# Designing a minibinder against a hemerythrin-like protein

A leucine set among serines, lysines and glutamates marks a helical face of the target, a hemerythrin-like metal-binding protein from Nitrospirota. An 85-residue minibinder was modelled against this face and mutated, each candidate being made from the running best and compared with it. All structures and binding effects here are model predictions, and experiments might show something different.

Target sequence: MIQWDDSLSTGVKEIDDQHKEIIARINKLVSMTDKEKEVELDKTLRFLGGYVIDHFNHEEEYMIKYQYPEYDEHKGEHIKFLKSYSSLKKLFDSEGSSSLIINATEKQAVEWLVKHIQQIDKKMAFFLKSRMKKA

Starting binder: NEILRIASEADYDNNEDMLAGTALLVKLIKNSKDDSEIDEAIDLIVRIFKYVDDDYKPFLINHFKEAKERSDKKKVFAKLLSLVQ

A model of the two together, with the target as the first chain:
């Protein structure tokens, strides 16, 4: 179970609110039984392919607007997520709902998104917060 | 034998690609009537299995067990399981 605490805060309310929603959805997934996860797998993939990718687009818009120097590196992490998501989507299209996909999707969601929020987004938010105050 | 070519030429840059390639090969085994294709698929699966991170190996083993139970290729998947366990 992943819990929000203030050490995860980027200091940017919009981004923090999106991260809280992502964490809440991951915690709901982790708390489900195997049968519930099987039924909910399509919704989980739509969340990863929709909400999380839209969240990445919002971050990239801020980075471009304020000329974040490490934009290419940060976008590279988003591209790695998209590639992994695409592989899971192909697996789902090939097999339908299965324990292989459920376990892989949960592992990707938990490990990648929490690391990204804890490490990569904080660096970006520190820069953006400084630039946004000067505007 | 397009599935074998695609799986053998894939970049397997991450664990999820390895899972997808393995699932494709398992599907080929289930549907193939050609023992040579089946043997090639097994060899590719075993090679992928060696490189996938240990945390993902139980997911694949379970997938092979489900395929054994749900297909007419029980001896083939039993052989595969003996090679990876």

The binder initially made contact mainly through helices 2 and 4. Its L19 and H63 both lay against target L100, and its F59 rested on target N103 and K107. Binder D13 and D55 formed salt bridges with target K83 and K107, respectively.

## E16V

E16V, in binder helix 2, left predicted binding about the same. The glutamate had lain against target S84 and L88, whereas valine met S87 and L88, and binder N62 lost its hydrogen bond to target S99. A small hydrophobic side chain seemed an adequate partner for L88 in this setting, but the mutation was not kept.

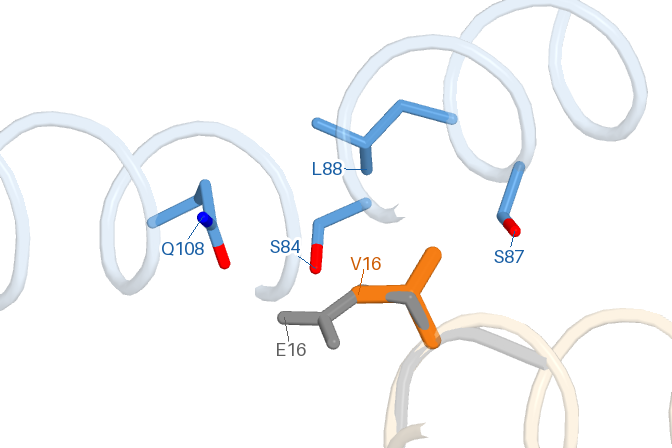
E16V beside target S84, S87, L88 and Q108, with the old side chain gray, the new one orange and target residues blue. Here and below, any dashes link polar atoms that lie close in one sampled model; the text goes by what most predictions agree on, which may be fewer bonds.

## E16S

With E16S, predicted binding was weaker. The model no longer placed the binder reliably, so the new contacts could not be read. Serine probably offered too little nonpolar surface to target L88, which both glutamate's methylenes and valine's methyl groups could cover.

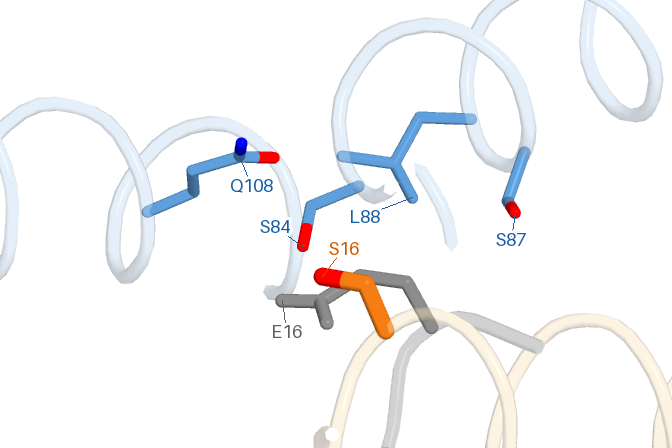
E16S near target S84, S87, L88 and Q108.

## L19D

L19D, also in helix 2, gave a poorer predicted binder. The leucine had made a hydrophobic contact with target L100, and with aspartate the docking became uncertain. A carboxylate is costly to strip of water, and a leucine neighbor would offer nothing in compensation.

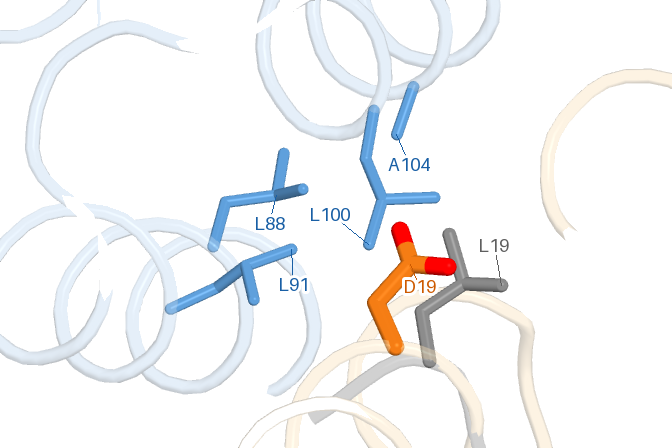
L19D laid onto the earlier design's pose, with target L88, L91, L100 and A104.

## D55Q

The D55Q candidate was expected to be a weaker binder. In helix 4, D55 had leaned against target K107 and formed a salt bridge with it, while sitting near the like charge of target E111. Glutamine removed the charge behind both effects, and no dependable pose emerged, suggesting that the attraction mattered more than the repulsion.

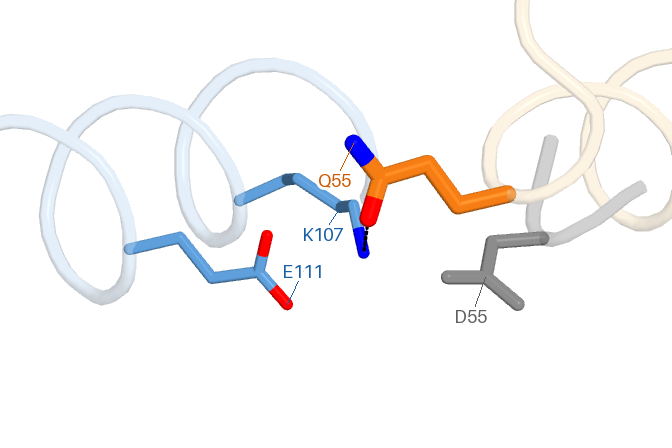
D55Q with target K107 and E111.

## D17S

D17S made predicted binding much stronger. The helix 2 aspartate had hydrogen-bonded to target S87, which the serine only grazed. In the preceding binder loop, however, D11 gained contact and a salt bridge with target K83, and N14 gained a hydrogen bond to target S84, although binder N62 lost its bond to target S99. The smaller, neutral side chain may have let this loop settle against the target. This candidate became the running best.

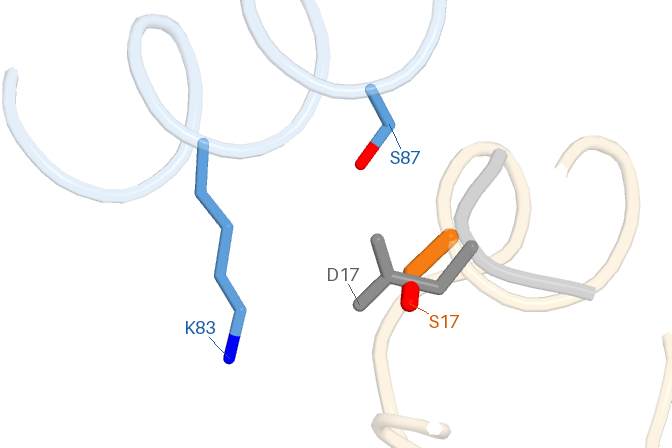
D17S with target K83 and S87.

## A20M

Predicted binding was far weaker with A20M. The helix 2 alanine had fitted against target S87 and L91. Methionine reached K90 and L91 instead, and binder D11 lost its close packing with target K83. The longer side chain probably wedged apart surfaces that a methyl group allowed to meet.

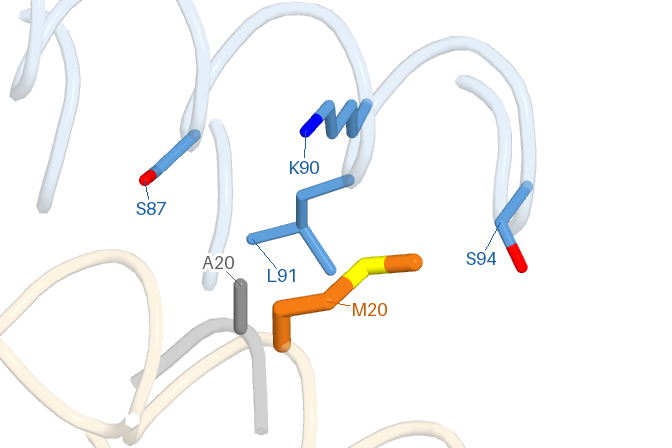
A20M among target S87, K90, L91 and S94.

## E16V

E16V, now combined with D17S, was a poorer predicted binder than the running best. In this background E16 hydrogen-bonded to target S84 as well as lying against S84 and L88. Valine kept that packing and reached target Q108, but could not make the hydrogen bond, and binder L60 lost contact with target L100. Glutamate's added polar role may explain why a previously neutral mutation now carried a cost.

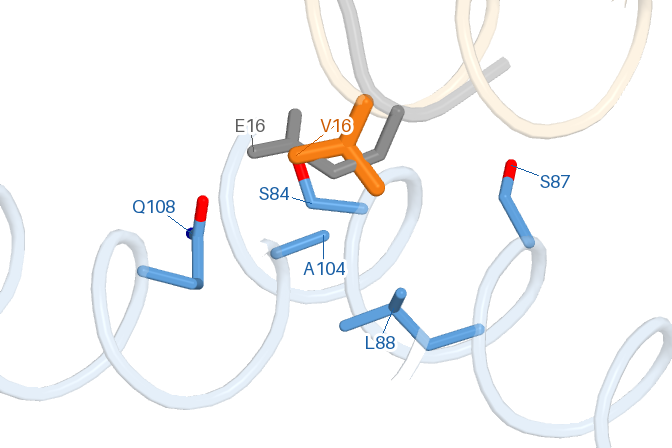
E16V with target S84, S87, L88, A104 and Q108.

## L24N

L24N weakened predicted binding. This helix 2 leucine had only brushed target S94 and E95, and asparagine brushed S94 alone. Other contacts disappeared too: binder K27 with target E95, and binder L60 with target L100. Asparagine is more polar and less suited to helices, so it may have unsettled the way its neighbors were presented.

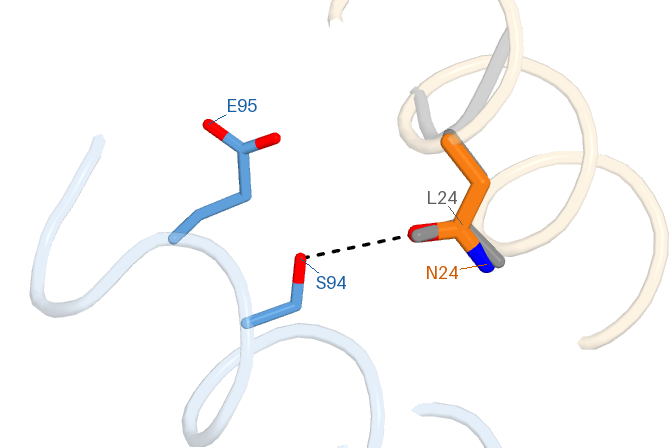
L24N near target S94 and E95.

## H63I

The helix 4 mutation H63I produced a much poorer predicted binder. Histidine had rested against target L100, while the isoleucine variant could not be docked with confidence. Hydrophobicity alone was apparently insufficient, perhaps because a β-branched side chain could not reproduce the fit of a flat ring.

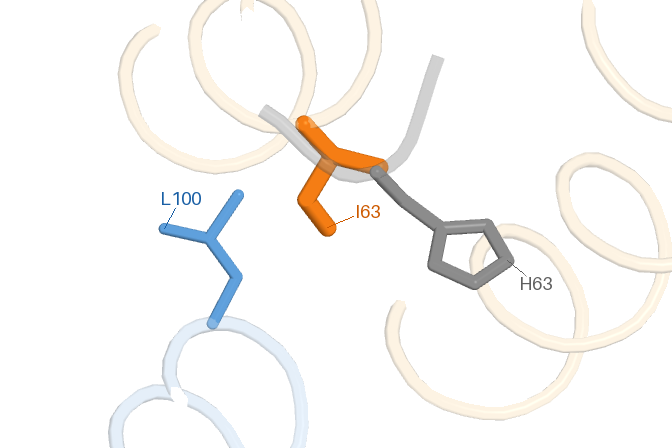
H63I beside target L100.

## F59W

With F59W, the design was expected to bind far more weakly. The helix 4 phenylalanine had lain across target N103, A104 and K107, and tryptophan left the binder's placement unresolved. The larger indole probably did not fit a space that suited a phenyl ring.

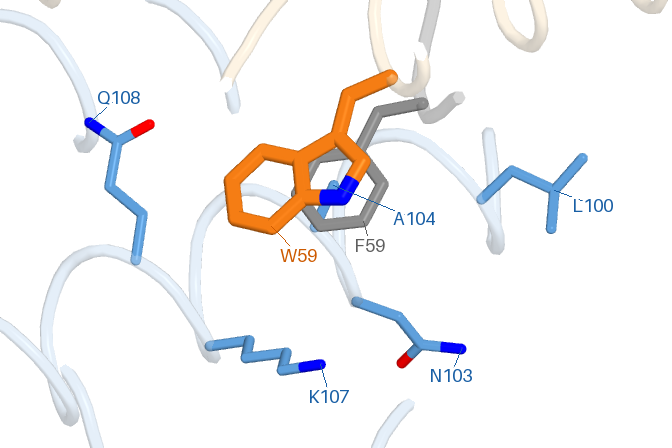
F59W with target L100, N103, A104, K107 and Q108.

## N14F

N14F also made predicted binding much weaker. The loop asparagine had hydrogen-bonded to target S84, and the variant had no trustworthy pose. Phenylalanine's side chain could not supply that bond, and its bulk may have crowded this polar patch.

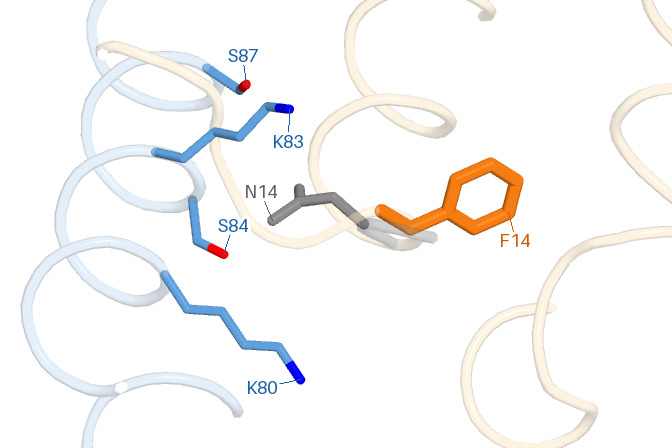
N14F laid onto the earlier design's pose, with target K80, K83, S84 and S87.

## E66D

E66D yielded a far poorer predicted binder. From helix 4, the glutamate had hydrogen-bonded to target S99, but with aspartate the model found no convincing arrangement. Since the charge was unchanged, shorter reach was a plausible cause, possibly compounded by aspartate's lower helix propensity.

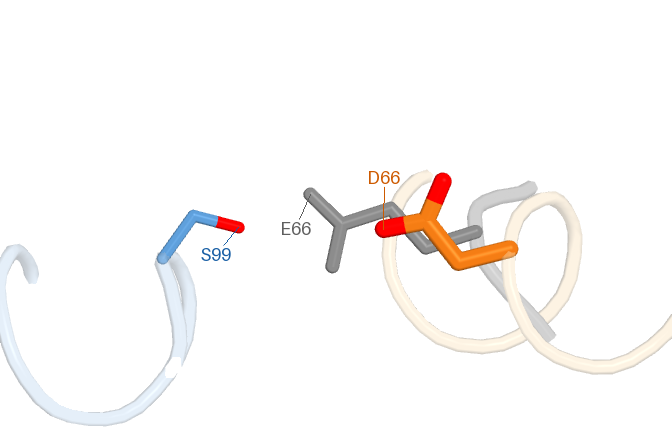
E66D beside target S99.

## E16S

E16S in the D17S background gave weaker predicted binding. Serine still lay against target S84 and L88, and binder L24 gained contact with target L91, but the hydrogen bond to S84 was gone. The short side chain seemed unable to replace glutamate's combination of reach and surface.

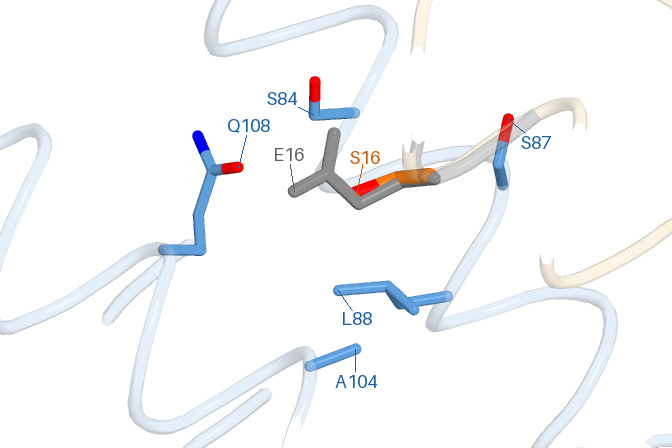
E16S with target S84, S87, L88, A104 and Q108.

## A10V

A10V was a better predicted binder. Neither alanine nor valine at this loop position touched the target consistently, so the contacts did not explain the gain. Valine might have restrained the loop carrying binder D11 and N14, though that is conjecture. The mutation joined D17S in the running best.

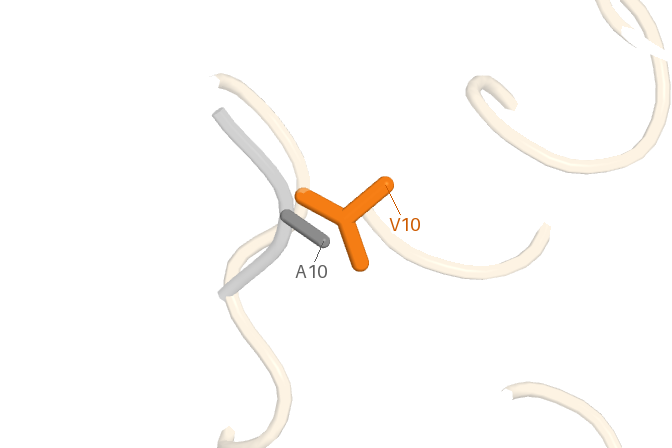
A10V, with no target residue close enough to be drawn.

## N1S

Predicted binding was essentially unchanged by N1S. Both residues, at the binder's N-terminus, lacked any lasting contact with the target, and the mutation was not carried forward.

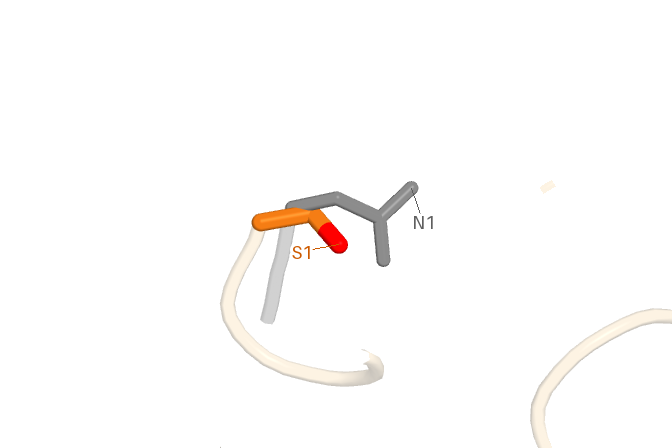
N1S, with no target residue near enough to show.

## E16V

Added to A10V/D17S, E16V was expected to make a weaker binder. Valine stayed against target S84 and L88 but again gave up the hydrogen bond to S84. Binder K27 gained hydrogen bonds to target S94, including its backbone, while binder F59 lost contact with target A104. The new bonds apparently did not offset the losses.

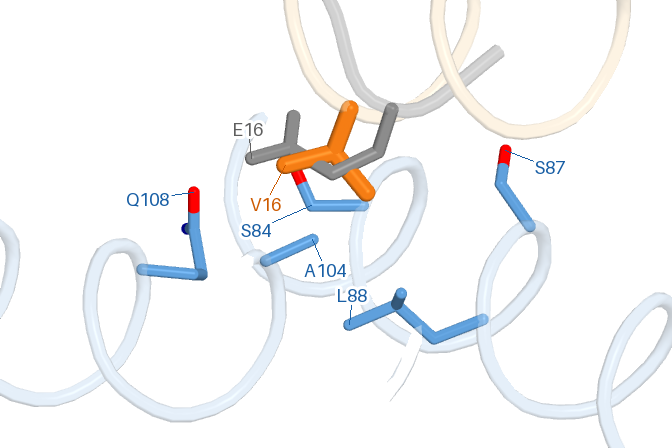
E16V alongside target S84, S87, L88, A104 and Q108.

## A7V

A7V made no appreciable difference to predicted binding. This helix 1 position had no persistent target contact with either side chain, and the running best stood.

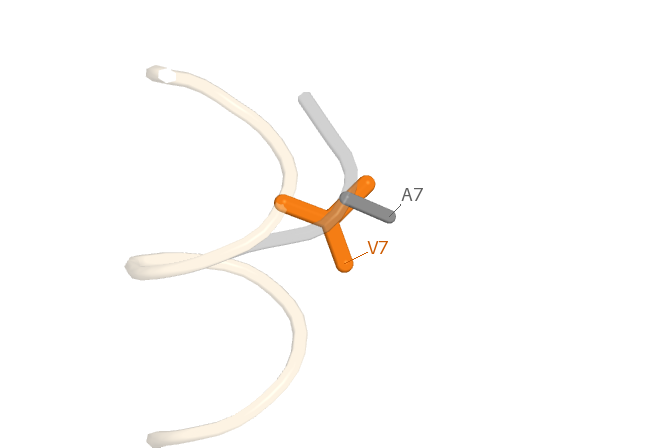
A7V, with no target residue within drawing distance.

## The final design

The best design overall was A10V/D17S. It had a confidently modelled interface and was a far better predicted binder than the start.

Final binder: NEILRIASEVDYDNNESMLAGTALLVKLIKNSKDDSEIDEAIDLIVRIFKYVDDDYKPFLINHFKEAKERSDKKKVFAKLLSLVQ

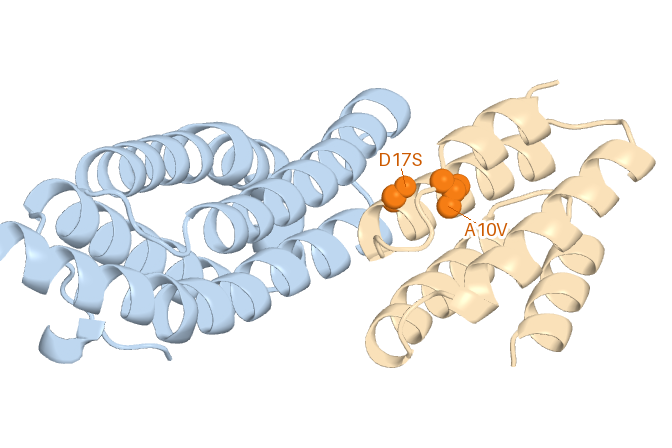
The whole final complex, with the target pale blue, the binder pale orange and the side chains that differ from the start as orange spheres.

## What this target wants

The predictions favored closely fitted side chains over the target's leucines. Binder L19, L60 and H63 gathered around target L100, while binder A20, A23 and L24 covered target L91. Beside them, binder F59 spanned target N103, A104 and K107, with binder Y56 also against K107. Shape appeared to matter as much as hydrophobicity, with alanine preferred at binder position 20, phenylalanine at 59 and histidine at 63.

Around this core, the modelled interface paired binder D11 and D55 with target K83 and K107. Binder N14 and E16 hydrogen-bonded to target S84, with E16 also covering L88, and binder E66 reached target S99. Serine was strongly favored over aspartate at binder position 17, as was valine over alanine at 10, more modestly and for unclear reasons.

The predictions argued against polar replacements for binder L19 or L24, added bulk at 14, 20 or 59, neutralizing D55, and shortening E66 or, particularly once it bonded to target S84, E16.